# Side-chain swaps in a minibinder for glucosamine-6-phosphate deaminase

The starting design is a 63-residue, three-helix minibinder modelled against glucosamine-6-phosphate deaminase from Vibrio. Its third helix supplies most of the interface, its second meets a target loop, and its first touches the edge of the site. All structures and binding effects here are computed predictions, not measurements.

Target sequence, possibly one domain of the protein: MTDTTNLSNEQLSLLGKALLSVQRLENSLYQSIRALCKQNSSSDTQAIENLTSEQFLKGTITELKPVIQQLYDVFGETLALSSAELNEFLYKRNLVSLSFWQVTTTSVKGNEKLANPTQFLQELIDQCDLWLTKVDHK

Starting binder: SLTFQEKYDMKVDKMSIKQLRKELRKLHKLIDKAENSDDSSERKSRLVRMEARVVNEYFRQQQ

On helix 3, binder Arg49 pairs with target Glu88, binder Arg53 and Asn56 lie against target Tyr91, and binder Val55 and Phe59 meet target Val103. Binder His28 and Glu51 hydrogen-bond to the target loop's backbone at Lys113 and Ala115, respectively. On helix 1, binder Asp13 forms a salt bridge with target Lys65.

Every swap is made in the binder, and each variant is ranked against the parent sequence, meaning the best design so far.

## 1. N56L/R60T

Is the N56L/R60T variant going to bind the target worse?

Result: Yes, it is predicted to bind worse, so the parent sequence stays.

In the parent, binder Asn56 rests against target Tyr91 and Leu95, while binder Arg60 grazes target Thr62. Leucine removes a polar amide, and threonine is a poorer helix former than arginine. Either could matter, but the variant cannot be placed reliably on the target, so its contacts are unknown.

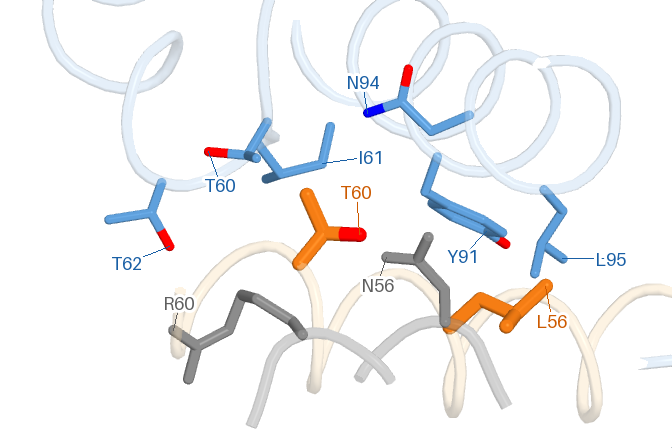
N56L/R60T overlaid on the parent's pose near target Thr62, Tyr91 and Leu95, with old side chains gray, new ones orange and target residues blue. Only one of the repeated predictions is pictured each time, with dashes for its possible hydrogen bonds; the description keeps to bonds found in a majority of the models.

## 2. D9P

Does D9P bring about stronger binding than that of the parent sequence?

Result: No, predicted binding weakens, and the swap is dropped.

Binder Asp9 only brushes target Tyr91, yet the proline variant has no dependable binding pose. Proline lacks the backbone hydrogen that a helix uses for bonding, so the likely cost is a distorted helix 1.

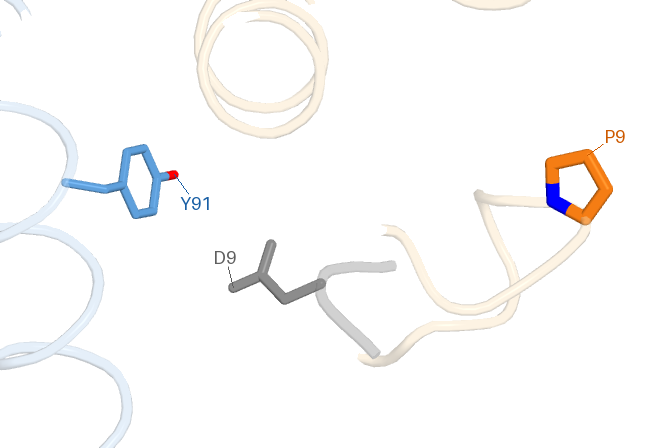
D9P laid onto the parent's pose beside target Tyr91.

## 3. I31R/R60K

Is I31R/R60K likely to strengthen binding?

Result: No, it is expected to weaken it, and neither swap is kept.

Binder Ile31, on helix 2, sits against target Ala115. Arginine puts a long, charged chain at that small nonpolar contact, whereas lysine preserves the charge at peripheral binder position 60. I31R looks the harsher change, but the swaps come together and the variant's placement is uncertain.

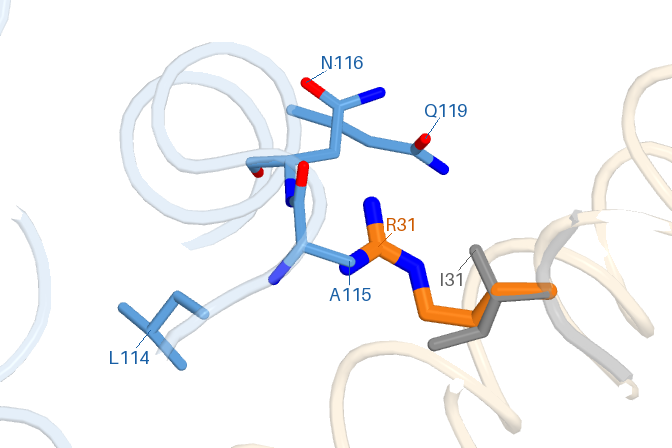
I31R on the parent's pose, with target Leu114, Ala115, Asn116 and Gln119.

## 4. V48G/V55L

True or false: V48G/V55L strengthens binding to the target.

Result: True, modelled binding improves, and this variant becomes the parent sequence.

Binder Val55 touches target Val103, while the longer Leu55 also reaches target Leu95, Glu112, Lys113 and Leu114, spanning helix and loop. Binder Gly48 gives up valine's contacts with target Gln119 and Phe120. Polar links from binder Glu35, Ser45 and Arg49 disappear too. Leucine's fuller packing plausibly outweighs these losses, though neither swap is tested alone.

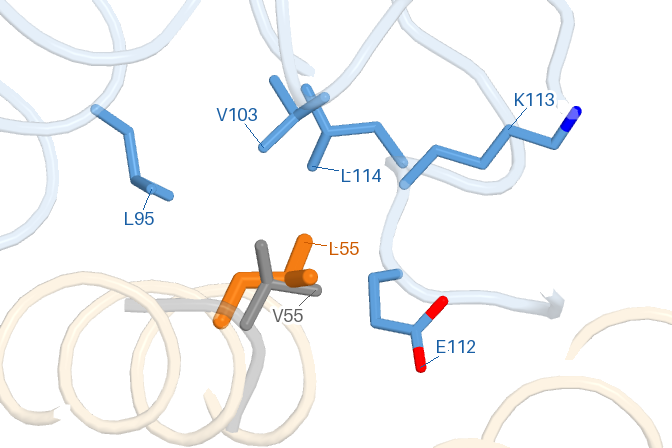
V55L among target Leu95, Val103, Glu112, Lys113 and Leu114.

## 5. D13W

Would D13W help or hurt the interaction with the target?

Result: Neither, really. Predicted binding is about the same, and Asp13 stays in the binder.

Tryptophan replaces the salt bridge to target Lys65 with a glancing touch. This suggests that the bridge contributes little, as is common for charge pairs exposed to water, and that the large ring gains little in return.

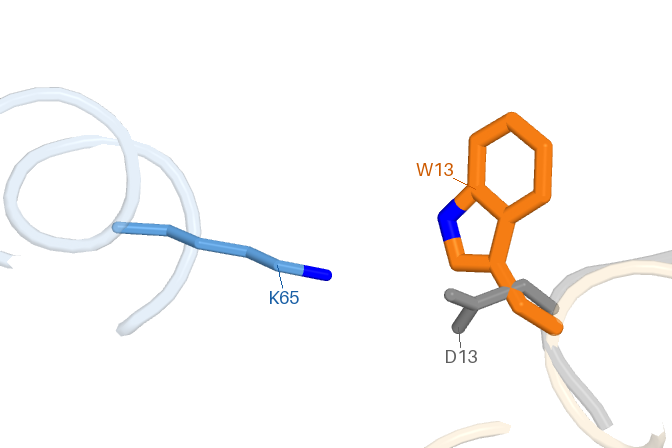
D13W beside target Lys65.

## 6. R21P/F59I

Which label fits R21P/F59I: beneficial, detrimental, or neutral?

Result: Beneficial, by prediction, and both swaps are carried forward.

Binder Pro21 keeps arginine's contact with target Glu112 but loses its salt bridge. Binder Phe59 leans on target Gln102 and Val103, whereas Ile59 only skims those two, along with target Leu95 and Ser99. Elsewhere, binder Arg49 regains its salt bridge with target Glu88.

These contacts do not clearly explain the gain. Proline may be tolerated because it sits near the start of helix 2, where its missing backbone hydrogen matters less.

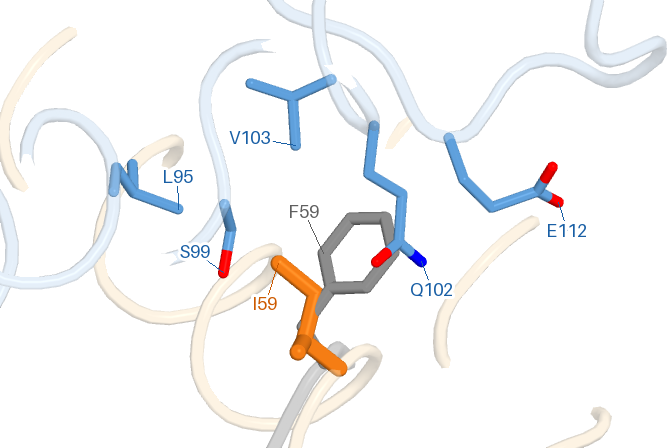
F59I with target Leu95, Ser99, Gln102, Val103 and Glu112.

## 7. I17L/Y58K

Is the I17L/Y58K variant going to bind the target worse?

Result: No, it is predicted to bind about equally, and the parent sequence stands.

Binder position 17 lies in a loop and makes no lasting target contact with either side chain. Binder Lys58 lies against target Glu112, as tyrosine does. Other contacts shuffle: binder Ser45 gains hydrogen bonds to target Glu88 and Gln127, for example, while binder Arg49 loses its salt bridge. The gains and losses may cancel.

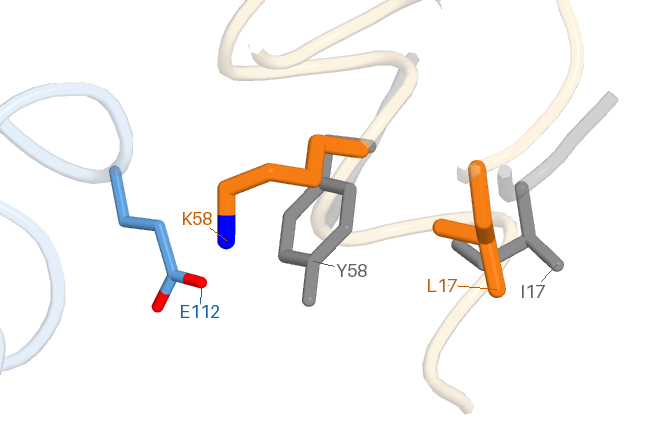
I17L/Y58K, with target Glu112 drawn.

## 8. D13L

Does D13L bring about stronger binding than that of the parent sequence?

Result: No; computed binding roughly matches the parent's, and the swap is not kept.

Binder Leu13 makes no stable target contact, so the salt bridge to target Lys65 goes, as does the one between binder Arg49 and target Glu88. Together with D13W, this implies that binder position 13 does not need its charge.

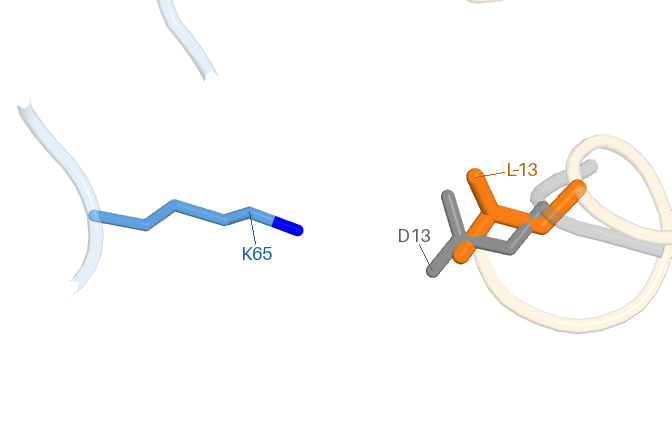
D13L near target Lys65.

## 9. R49F

Is R49F likely to strengthen binding?

Result: Yes, stronger binding is predicted, and R49F joins the parent sequence.

Binder Phe49 gives up the salt bridge with target Glu88 but still lies against that residue, and it adds contact with target Tyr91. An aromatic ring beside tyrosine can bury nonpolar surface, which is probably worth more here than the charge pair.

The effects spread further. Binder Gln5 gains a hydrogen bond to the backbone of target Ala84, and binder Glu35 gains one to target Gln119, while binder Asp13 and Arg25 lose their links to target Lys65 and Asn111.

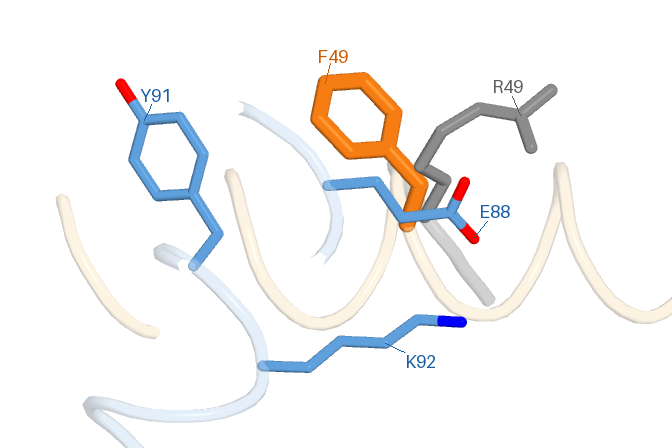
R49F with target Glu88, Tyr91 and Lys92.

## 10. E35D/N56D

True or false: E35D/N56D strengthens binding to the target.

Result: False; predicted binding gets weaker, and both swaps are dropped.

Binder Glu35 hydrogen-bonds to target Asn116 and Gln119, which aspartate, one carbon shorter, hardly reaches. Binder Asn56 hydrogen-bonds to the backbone of target Tyr91. Aspartate stays against that residue but loses the bond, presumably because it lacks the amide donor. Either loss could account for the result.

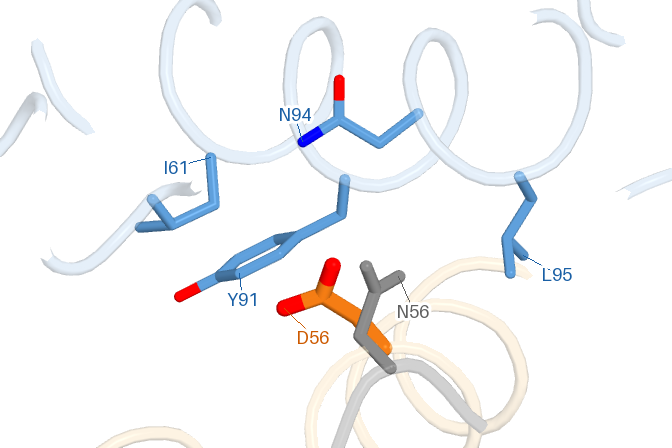
N56D with target Ile61, Tyr91, Asn94 and Leu95.

## 11. F49K/A52Q

Would F49K/A52Q help or hurt the interaction with the target?

Result: Hurt, by a large predicted margin. The parent sequence stays.

Binder Ala52 nestles against target Tyr91, Lys92 and Leu95, where glutamine may not fit. Lysine at binder position 49 also removes the ring beside target Tyr91. No convincing bound arrangement emerges, and the two effects cannot be separated.

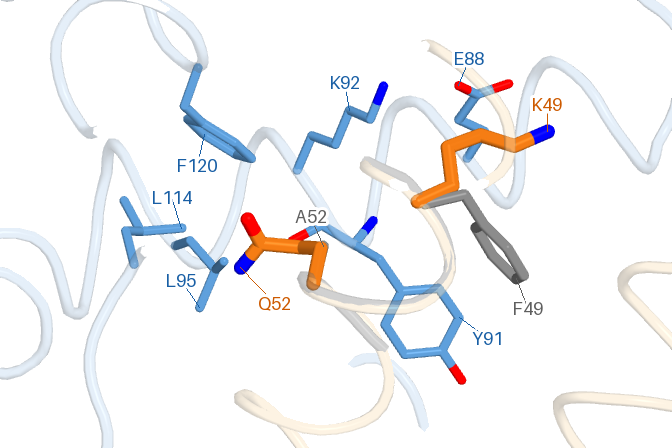
F49K/A52Q on the parent's pose, among target Glu88, Tyr91, Lys92, Leu95, Leu114 and Phe120.

## 12. D38E

Is D38E best labelled beneficial, detrimental, or neutral?

Result: Neutral for predicted binding, so the parent sequence is unchanged.

Binder Asp38 sits in the loop between helices 2 and 3, and neither it nor glutamate holds a target contact. Keeping the charge at a position off the interface probably leaves the target facing the same surface.

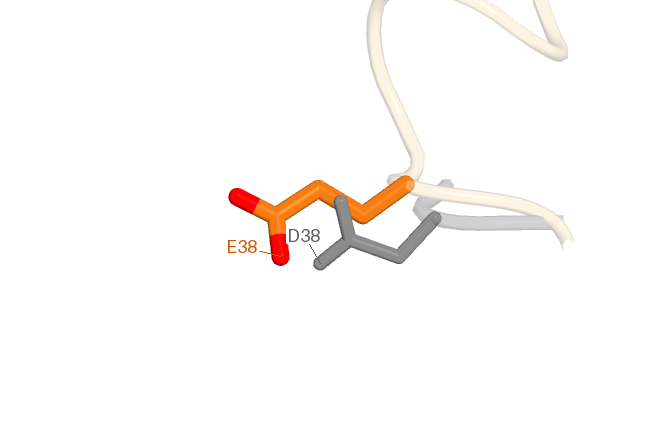
D38E, with no target residue near enough to draw.

## 13. E51Y/Y58K

Is the E51Y/Y58K variant going to bind the target worse?

Result: Yes, it is expected to bind far worse, and it is set aside.

Both parent residues hold the target loop. Binder Glu51 lies against target Leu114 and hydrogen-bonds to the backbone of target Ala115. Binder Tyr58 touches target Glu112 and now bonds to the backbone of target Gly110. The variant has no trustworthy pose. Since Y58K is tolerated in variant 7, suspicion falls on E51Y, although that comparison involves an earlier parent.

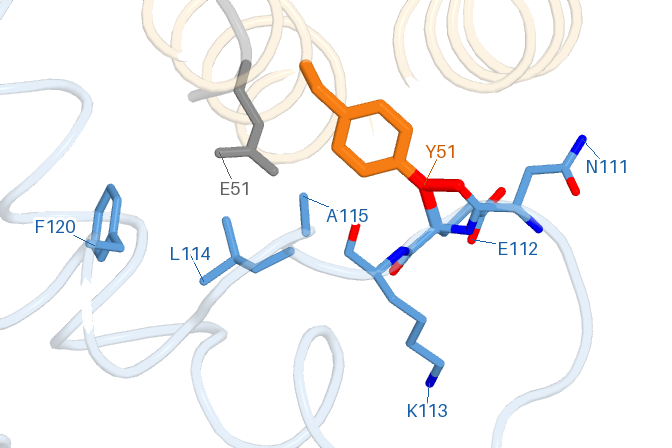
E51Y beside target Asn111 through Ala115 and Phe120.

## 14. Q5Y/F49Q

Does Q5Y/F49Q bring about stronger binding than that of the parent sequence?

Result: No, modelled binding weakens, and neither swap is kept.

Binder Tyr5 loses glutamine's backbone hydrogen bond to target Ala84 and only grazes that residue. Binder Gln49 still meets target Glu88 but no longer target Tyr91. New salt bridges from binder Asp9 and Asp13 to target Lys65 apparently fail to compensate. The outcome fits a preference for a ring at binder position 49, though Q5Y may share the blame.

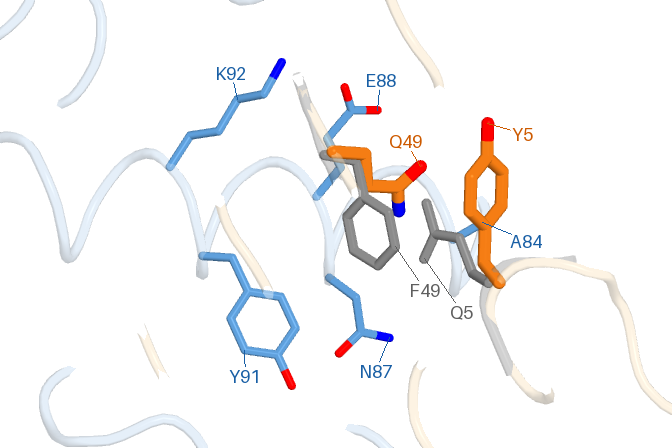
Q5Y/F49Q with target Ala84, Asn87, Glu88, Tyr91 and Lys92.

## 15. P21K/E51R

Is P21K/E51R likely to strengthen binding?

Result: No, it is predicted to weaken it greatly, and the parent sequence stands.

Lysine replaces binder Pro21 beside target Glu112, and arginine reverses the charge of binder Glu51. Arginine's side chain cannot take over glutamate's role of accepting a hydrogen bond from the backbone of target Ala115. That is a plausible cause, but this pair, which cannot be positioned with confidence, does not isolate it.

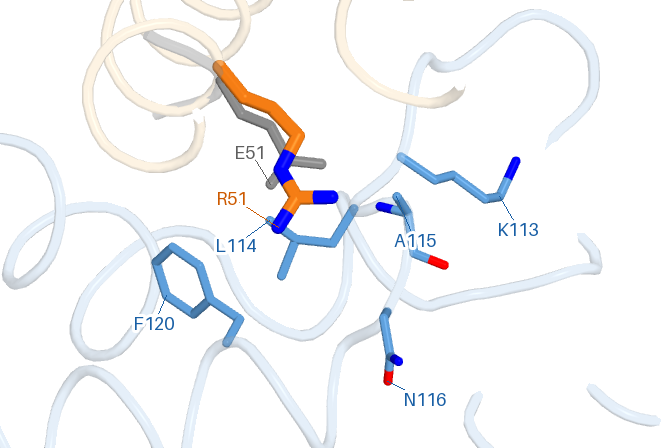
E51R overlaid on the parent's pose near target Lys113 through Asn116 and Phe120.

## 16. E51K

True or false: E51K strengthens binding to the target.

Result: False; computed binding gets much weaker, and binder Glu51 stays.

Here position 51 changes alone, and that is enough to leave the binder without a reliable pose. Lysine has a carbon chain that could lie against target Leu114, but it cannot accept the hydrogen bond from target Ala115. The loss therefore probably reflects the missing carboxylate, the added positive charge, or both.

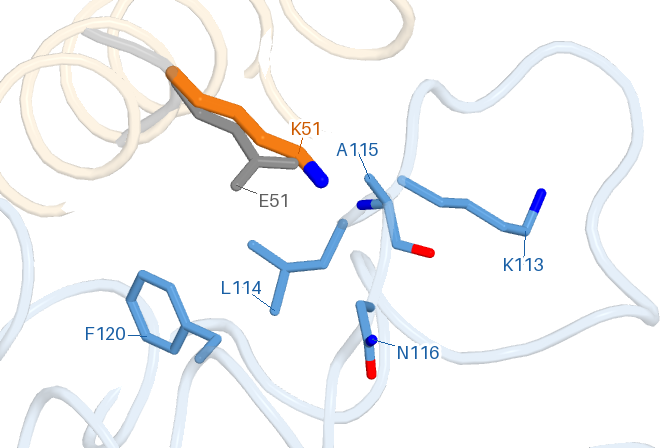
E51K on the parent's pose, with target Lys113 through Asn116 and Phe120.

## 17. R53Y/Y58H

Would R53Y/Y58H help or hurt the interaction with the target?

Result: Neither, really. Predicted binding is about level, and the parent sequence is retained.

Binder Arg53 hydrogen-bonds to target Tyr91 but sits near the like charge of target Lys65. Tyrosine keeps the packing while shedding both the bond and the likely repulsion. Binder His58 stays against target Glu112 but loses the bond to target Gly110. Elsewhere, binder Phe49 and Ala52 gain contacts while binder Gln5 and Glu35 lose some, so the trades may balance.

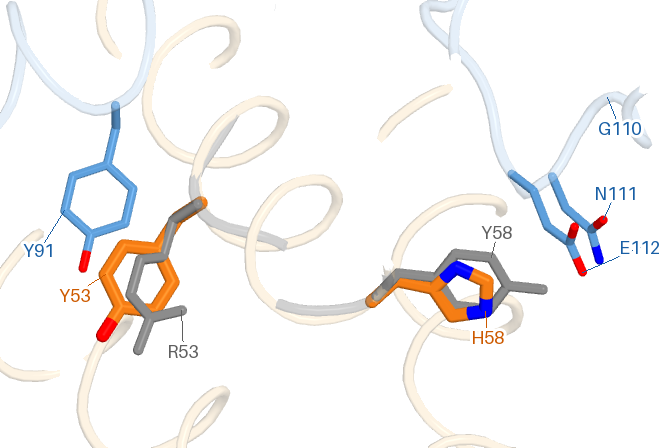
R53Y/Y58H with target Tyr91, Gly110, Asn111 and Glu112.

## 18. E51L/Q62N

Which label fits E51L/Q62N: beneficial, detrimental, or neutral?

Result: Detrimental, with a large predicted loss, and both swaps are dropped.

Binder Gln62 only brushes target Gln102 and Asn111, so shortening it seems the smaller change. Leucine at binder position 51 could offer nonpolar surface to target Leu114, but no hydrogen bond to target Ala115. The variant's pose is uncertain, but the result suggests that losing the carboxylate is costly even without a charge reversal.

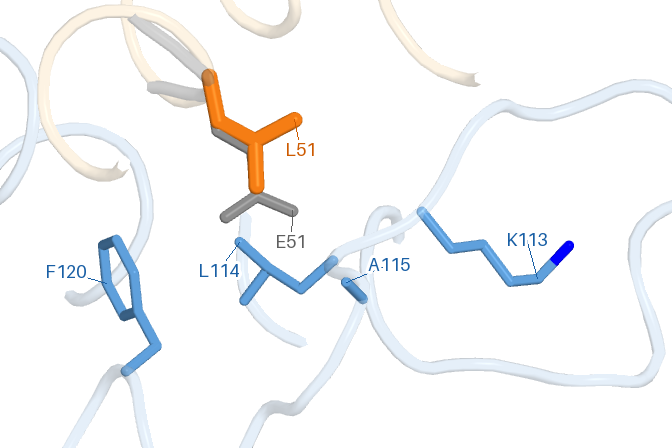
E51L laid onto the parent's pose by target Lys113, Leu114, Ala115 and Phe120.

## What this target wants from a binder

The top-ranked design is variant 9, which carries R21P/V48G/R49F/V55L/F59I. It is predicted to bind far better than the start, and its interface is modelled with confidence.

Final binder: SLTFQEKYDMKVDKMSIKQLPKELRKLHKLIDKAENSDDSSERKSRLGFMEARVLNEYIRQQQ

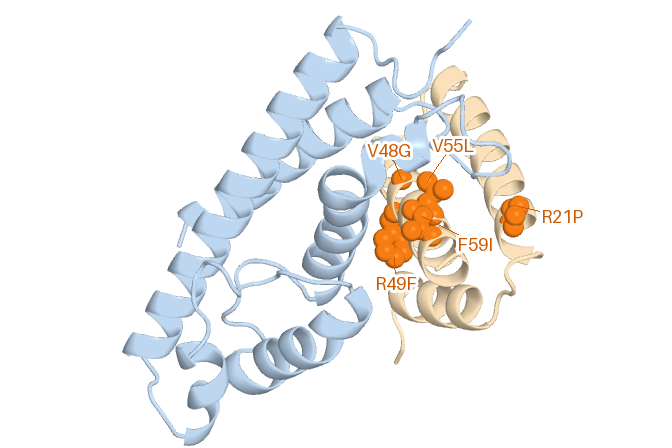
The whole final complex, with the target pale blue, the binder pale orange and side chains that differ from the start as orange spheres.

The predictions favor a binder whose third helix combines nonpolar packing with hydrogen bonds to the target backbone. The clearest preference is glutamate at binder position 51, bonded to target Ala115. Every variant that replaces it, whether with tyrosine, arginine, lysine or leucine, ranks far worse, though only lysine is tested alone.

For packing, they favor phenylalanine at binder position 49, against target Glu88 and Tyr91. Paired swaps give more tentative support to leucine at binder position 55, between the target's helix and loop, and to a small alanine at 52. The same caution applies to binder Gln5, Glu35 and Asn56, which appear to need their reach and hydrogen-bonding groups, and to nonpolar Ile31. Binder Pro21, Gly48 and Ile59 arrive in improved pairs, so their individual worth is unknown.

Binder positions 13, 17, 38, 53 and 58 each accept some change with little predicted effect, and the salt bridges to target Lys65 and Glu88 look dispensable. The predictions argue against proline within helix 1, extra bulk at binder position 52, a flexible polar chain in place of binder Phe49 and, above all, giving up binder Glu51.